The starting design was a 75-residue minibinder set against the G/U mismatch-specific uracil-DNA glycosylase of Methylobacillus, a DNA repair enzyme that removes uracil from mispaired DNA. Structures and binding outcomes alike were computed, so every effect described here is a model's reasonable guess, not a measurement.

Target sequence: MPQQHMLVHSFPPAITPGCRVLILGSMPGKRSLEMQAYYAHPQNLFWPFITHLFNIPPESGYQERLRLLNQQHIGIWDVLKECVRTSSLDGDIEETSIVANDFSALFMQFPHIRHIFFNGSKAEQAFRRHVLKRQIIPAHLHYHKLPSTSPANASIKKEHKLAQWQQIISAIDG

Starting binder sequence: MRNEEKKEELAERFLRIIKRLQREYERLVREYIRNEDSPNPDPELDQRLLAQLAEIYRKYQRAKAKYDRLMRELA

The binder laid its first two helices against a target helix (Ser104 to Gln109) and the loops around Pro111 to Arg114 and Ile136 to His140. On the binder's helix 1, Gln22 and Tyr25 faced target Met108, Val29 touched His140, and Tyr32, Ile33, Glu36 and Asp37 reached target His112 and Arg114. On helix 2, Leu53 met target Pro111, while Tyr57 and Tyr60 lay over Ala105 and Met108 and hydrogen-bonded to Gln109 and Asp102 respectively. The surface was thus greasy in the middle, with charged and polar groups at its edges.

## Variant 1: position 25

The replacement was p.Tyr25Trp, on helix 1 of the binder. Tyr25 packed against target Phe107, Met108 and Pro138, and hydrogen-bonded to the backbone of Phe107.

Predicted affinity rose sharply, and the variant became the baseline. Trp25 kept the three packing partners, added target Pro111, and moved its hydrogen bond to the backbone of Met108. The larger aromatic surface probably suited this mostly nonpolar patch.

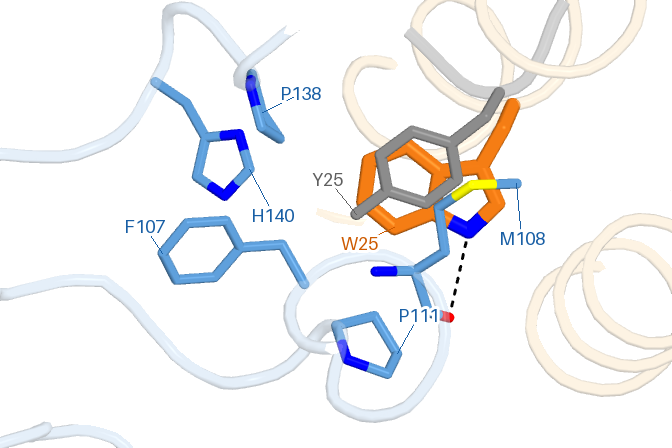
Close-up of p.Tyr25Trp, with the old side chain in gray, the new one in orange and target residues Phe107, Met108, Pro111, Pro138 and His140 in blue. These views use one predicted model apiece and draw its polar contacts as dashes; only those that persist from model to model count as bonds in the text.

## Variant 2: positions 22, 57 and 60

Three replacements came together: p.Gln22Met on helix 1, and p.Tyr57Phe and p.Tyr60Phe on helix 2. In the baseline, Gln22 touched target Ile136. Tyr57 packed on Ala105, Met108 and Gln109 and hydrogen-bonded to Gln109; Tyr60 packed on Ala105 and Met108.

This variant was expected to be a stronger binder, by a plain margin, and it replaced the baseline. Met22 now reached target Met108, Ile136 and Pro138. Phe57 kept its packing without the hydrogen bond, and Phe60 lay on Ser104 and Met108. Trading polar groups for nonpolar ones beside Met108 may have helped, though the shares of the three cannot be separated.

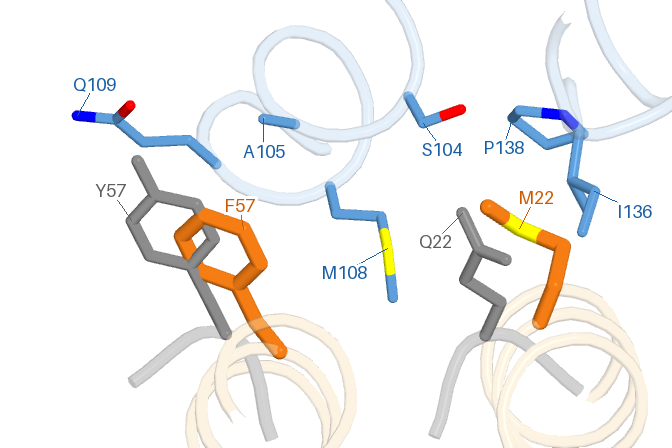
Close-up of p.Tyr57Phe and p.Gln22Met beside target residues Ser104, Ala105, Met108, Gln109, Ile136 and Pro138.

## Variant 3: positions 26, 32 and 37

The replacements were p.Glu26Gly, p.Tyr32Glu and p.Asp37Pro, all on helix 1. Glu26 packed on target Pro138 and hydrogen-bonded to the backbone of Ala139. Tyr32 packed on and hydrogen-bonded to His112, and Asp37 formed a salt bridge with Arg114.

Predicted binding was much weaker, so the baseline stood. Gly26 and Pro37 made no steady contact with the target, while Glu32 kept only the hydrogen bond to His112. Glycine has no side chain to offer and proline tends to disrupt helices, so either could have contributed; the trio does not say which replacement mattered most.

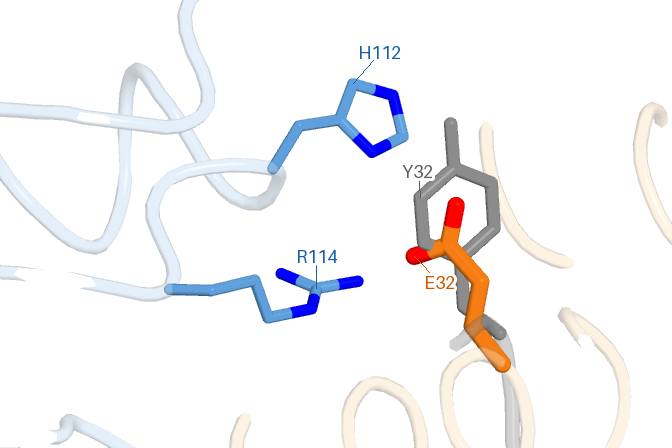
Close-up of p.Tyr32Glu near target residues His112 and Arg114.

## Variant 4: position 60

The replacement was p.Phe60Met, on helix 2. Phe60 packed on target Ser104 and Met108.

Predicted affinity fell a long way, and the baseline was kept. Met60 still touched target Met108 but lost Ser104, even as the binder's Asp37 gained a salt bridge with target Arg20. Methionine is nonpolar too, so the likelier loss was the broad, rigid aromatic ring.

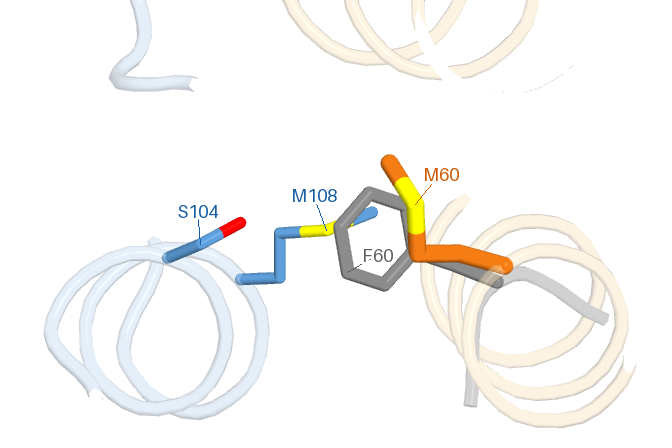
Close-up of p.Phe60Met beside target residues Ser104 and Met108.

## Variant 5: position 25

The replacement was p.Trp25Leu. Trp25 packed on target Phe107, Met108, Pro111, Pro138 and His140.

The model expected a plainly stronger binder, and this variant became the baseline. Leu25 gave up Phe107 but held the other partners. Around it, the binder's Met22 gained target Ser104, Ile56 gained Met108, and Glu36 regained a salt bridge with Arg114, whereas Tyr32 lost its hydrogen bond to His112 and Asp37 its salt bridge with Arg114. A compact, wholly nonpolar side chain may have let its neighbors settle better than the bulky indole did.

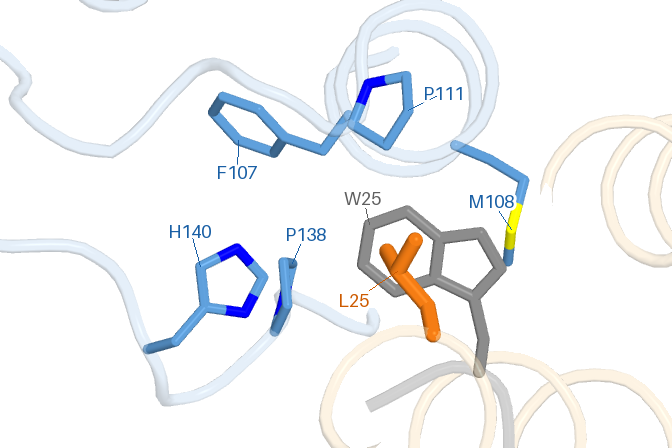
Close-up of p.Trp25Leu with target residues Phe107, Met108, Pro111, Pro138 and His140.

## Variant 6: position 29

The replacement was p.Val29Ile, on helix 1. Val29 sat against target Pro111 and His140.

Predicted binding was far weaker, leaving the baseline unchanged. The model could not place Ile29 with confidence, so there are no new contacts to compare. Isoleucine is only slightly larger than valine, which hints that space here is tight.

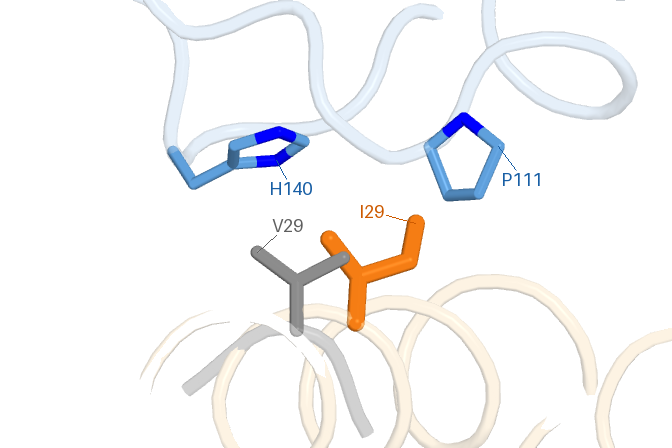
Close-up of p.Val29Ile near target residues Pro111 and His140.

## Variant 7: position 26

The replacement was p.Glu26Lys. Glu26 packed on target Pro138 and Ala139 and hydrogen-bonded to the backbone of Ala139.

A large fall in predicted affinity followed, and the baseline was retained. No reliable position emerged for Lys26. The replacement turned a negative charge into a positive one, and that reversal is the probable cause.

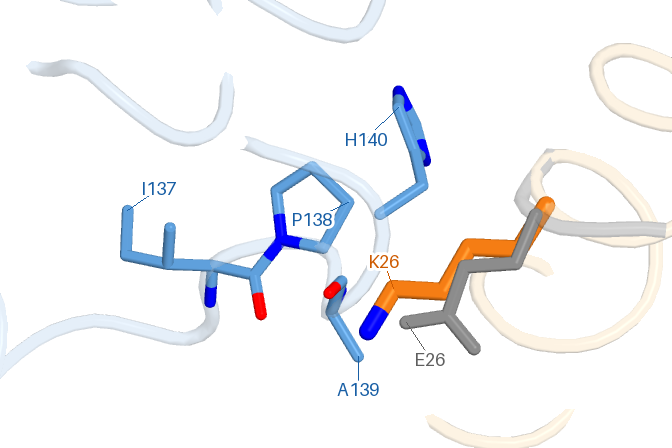
Close-up of p.Glu26Lys, laid onto the earlier design's pose, near target residues Ile137, Pro138, Ala139 and His140.

## Variant 8: positions 22, 25 and 29

The replacements were p.Met22His, p.Leu25Tyr and p.Val29Ile. Met22 packed on target Ser104, Met108, Ile136, Ile137 and Pro138; Leu25 on Met108, Pro111, Pro138 and His140; Val29 on Pro111 and His140.

This was expected to be a weaker binder, by a plain margin, and was not carried forward. His22 kept only Met108 and Ile136. Tyr25 held Met108 and Pro138 and hydrogen-bonded to the backbone of Phe107, and Ile29 kept both of Val29's partners. More polar side chains at 22 and 25 probably suited the greasy surface less well, but the replacements were not tested apart here.

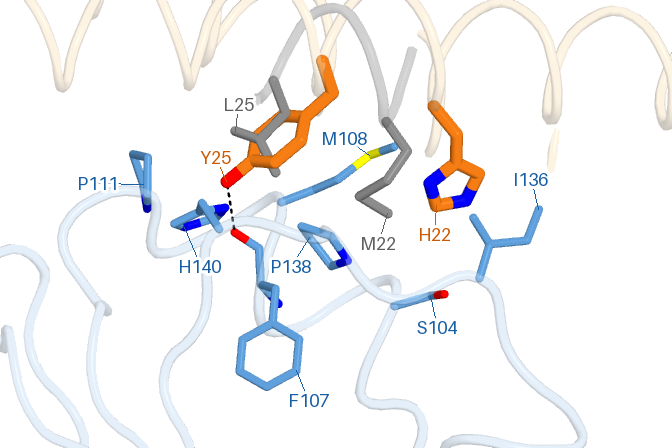
Close-up of p.Leu25Tyr and p.Met22His with target residues Ser104, Phe107, Met108, Pro111, Ile136, Pro138 and His140.

## Variant 9: position 29

The replacement was p.Val29Leu. As before, Val29 lay against target Pro111 and His140.

Predicted binding was much weaker, and the baseline stayed in place. Leu29, like Ile29 when changed alone, could not be placed with confidence. Leucine is also larger than valine, consistent with limited room.

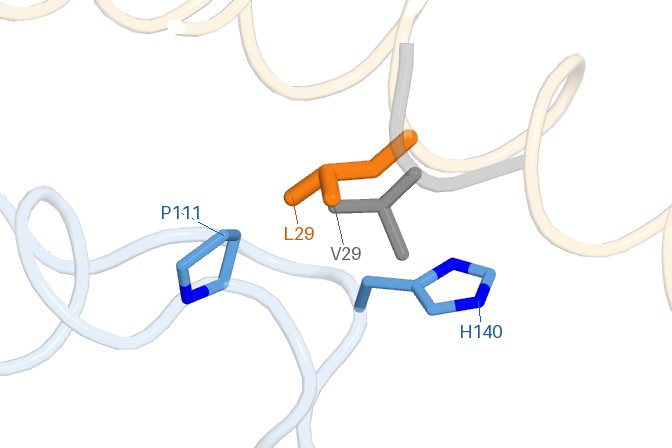
Close-up of p.Val29Leu near target residues Pro111 and His140.

## Variant 10: position 25

The replacement was p.Leu25Tyr, now on its own. Leu25 packed on target Met108, Pro111, Pro138 and His140.

Predicted affinity dropped steeply, so the baseline held. Tyr25 hydrogen-bonded to the backbone of target Phe107 but packed only on Met108. The polar hydroxyl likely fits this nonpolar patch poorly. Why the same replacement fared less badly within variant 8 is not explained by the contacts.

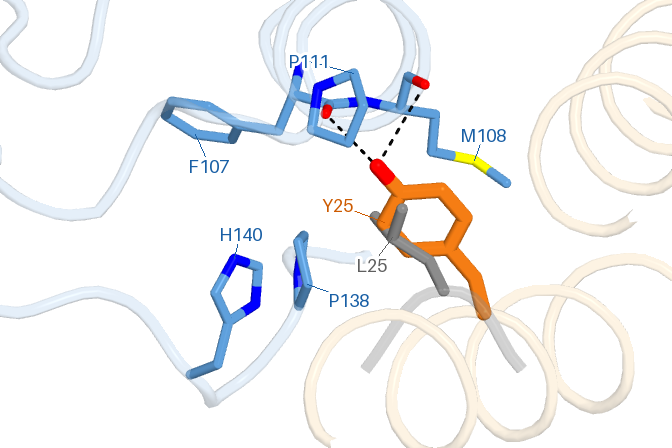
Close-up of p.Leu25Tyr with target residues Phe107, Met108, Pro111, Pro138 and His140.

## Variant 11: position 33

The replacement was p.Ile33Lys, on helix 1. Ile33 packed on target Arg114.

Predicted binding was about the same, and the baseline was not replaced. Lys33 still packed on Arg114, although this set two positive charges close together. Lysine's long carbon chain may have preserved enough packing to offset the repulsion.

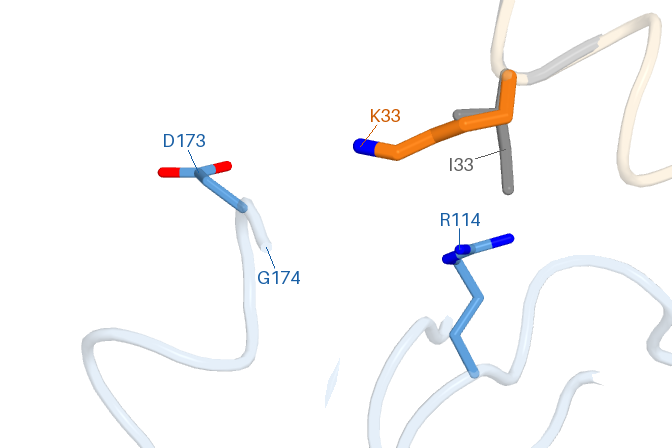
Close-up of p.Ile33Lys near target residues Arg114, Asp173 and Gly174.

## Variant 12: positions 32, 33 and 57

The replacements were p.Tyr32Trp and p.Ile33Leu on helix 1, and p.Phe57Trp on helix 2. Tyr32 packed on target His112, Ile33 on Arg114, and Phe57 on Met108 and Gln109.

The model predicted a far weaker binder, and the baseline remained. Yet Trp32 and Leu33 kept their partners, and Trp57 even added target Ala105; the one loss was contact between the binder's Leu25 and target His140. These contacts do not account for so large a fall, nor do they show which replacement was responsible.

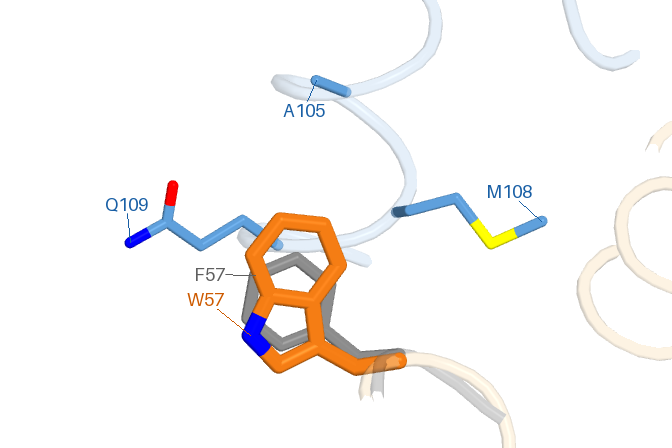
Close-up of p.Phe57Trp beside target residues Ala105, Met108 and Gln109.

## Variant 13: position 26

The replacement was p.Glu26Gln. Glu26 packed on target Pro138 and Ala139, with a hydrogen bond to the backbone of Ala139.

Predicted affinity again fell heavily, and the baseline was kept. Gln26 preserved the hydrogen bond and the contact with Ala139 but lost Pro138, and the binder's Leu25 lost target His140. Since glutamine nearly matches glutamate in size, the missing negative charge is the likeliest reason.

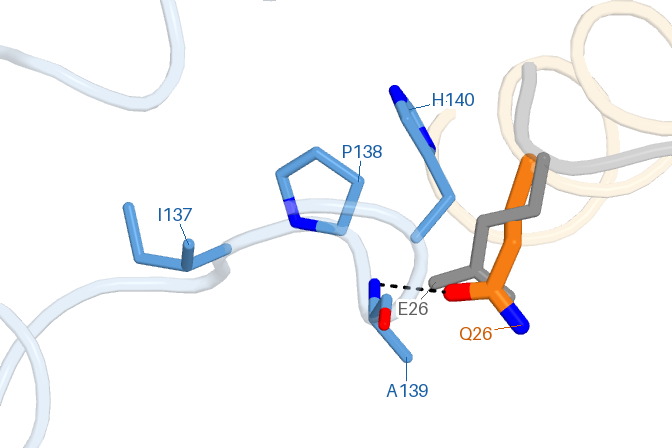
Close-up of p.Glu26Gln near target residues Ile137, Pro138, Ala139 and His140.

## Variant 14: position 53

The replacement was p.Leu53Trp, on helix 2. Leu53 packed on target Pro111.

Predicted binding was much weaker, and the baseline stood. Trp53 had no trustworthy placement. Its far greater bulk may simply not fit at this spot.

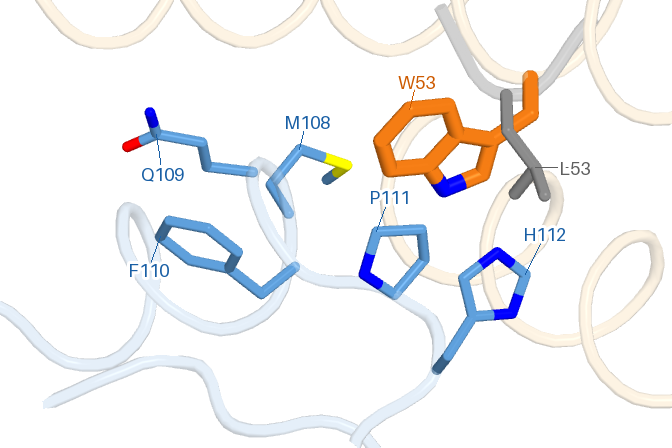
Close-up of p.Leu53Trp, laid onto the earlier design's pose, near target residues Met108, Gln109, Phe110, Pro111 and His112.

## Variant 15: position 56

The replacement was p.Ile56Val, on helix 2. Ile56 packed on target Met108.

This variant was expected to be a plainly weaker binder, so it was set aside. Val56 still touched Met108, while the binder's Leu25 lost target His140. Valine's smaller side chain perhaps filled the space less completely.

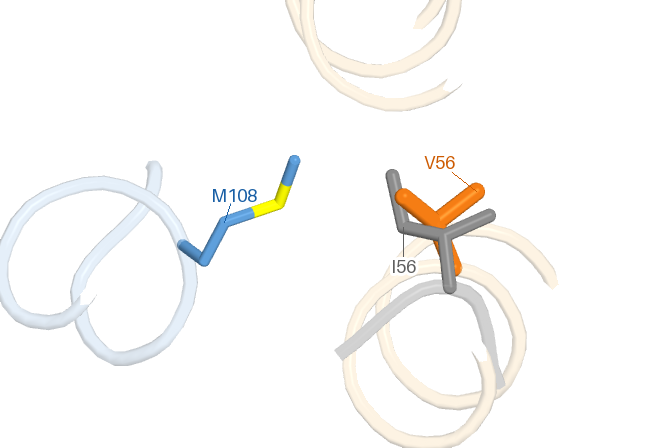
Close-up of p.Ile56Val beside target residue Met108.

## Variant 16: positions 22, 26 and 32

The replacements were p.Met22Gln, p.Glu26Phe and p.Tyr32His. Met22 packed on target Ser104, Met108, Ile136, Ile137 and Pro138. Glu26 packed on Pro138 and Ala139 and hydrogen-bonded to the backbone of Ala139, and Tyr32 packed on His112.

Predicted affinity fell far below the baseline, which was left as it was. None of the new side chains could be placed confidently. Losing the charge at 26 probably hurt, as the single replacements there suggest, but the effects of the other two remain unknown.

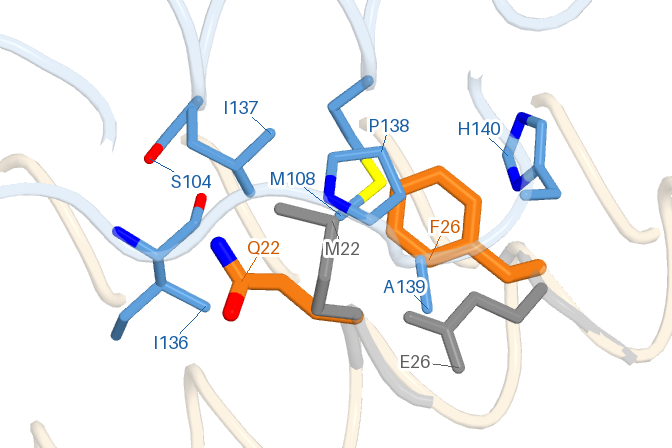
Close-up of p.Glu26Phe and p.Met22Gln, laid onto the earlier design's pose, near target residues Ser104, Met108, Ile136, Ile137, Pro138, Ala139 and His140.

## The final design and what this target wants

The best design overall was the variant 5 baseline, carrying Met22, Leu25, Phe57 and Phe60. Its predicted binding was far stronger than that of the starting design.

Final binder sequence: MRNEEKKEELAERFLRIIKRLMRELERLVREYIRNEDSPNPDPELDQRLLAQLAEIFRKFQRAKAKYDRLMRELA

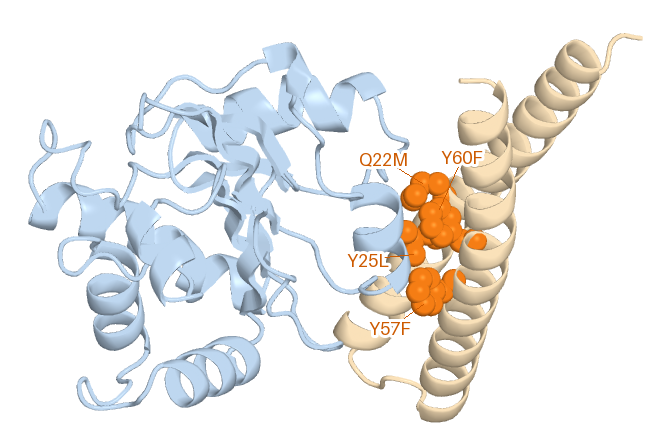
The whole final complex, with the target in pale blue, the binder in pale orange and the side chains that differ from the start as orange spheres.

The predictions favor a nonpolar center around target Met108, Pro111, Ile136 and Pro138. Position 25 carries the clearest lesson: leucine did better than tryptophan, and tryptophan better than tyrosine, so a hydrogen bond there did not make up for poorer packing. Position 60 favors an aromatic ring over methionine. Methionine at 22 and phenylalanine at 57 look suitable, but both were tested only alongside other replacements.

Size matters beside this center. Valine at 29, leucine at 53 and isoleucine at 56 are best kept: larger side chains at 29 and 53, and a smaller one at 56, all lowered predicted affinity when tried alone.

Position 26, next to target Pro138 and Ala139, wants glutamate. Neither glutamine nor lysine could stand in for it, so its negative charge appears to matter as well as its hydrogen bond.

At the edge, position 33 tolerates either isoleucine or lysine beside target Arg114, while Glu36 offers that arginine an opposite charge. Tyr32 is a sensible choice against target His112, though its replacements were never tested alone. What to avoid, then, is polarity at 25, extra bulk at 29 or 53, and any loss of charge at 26.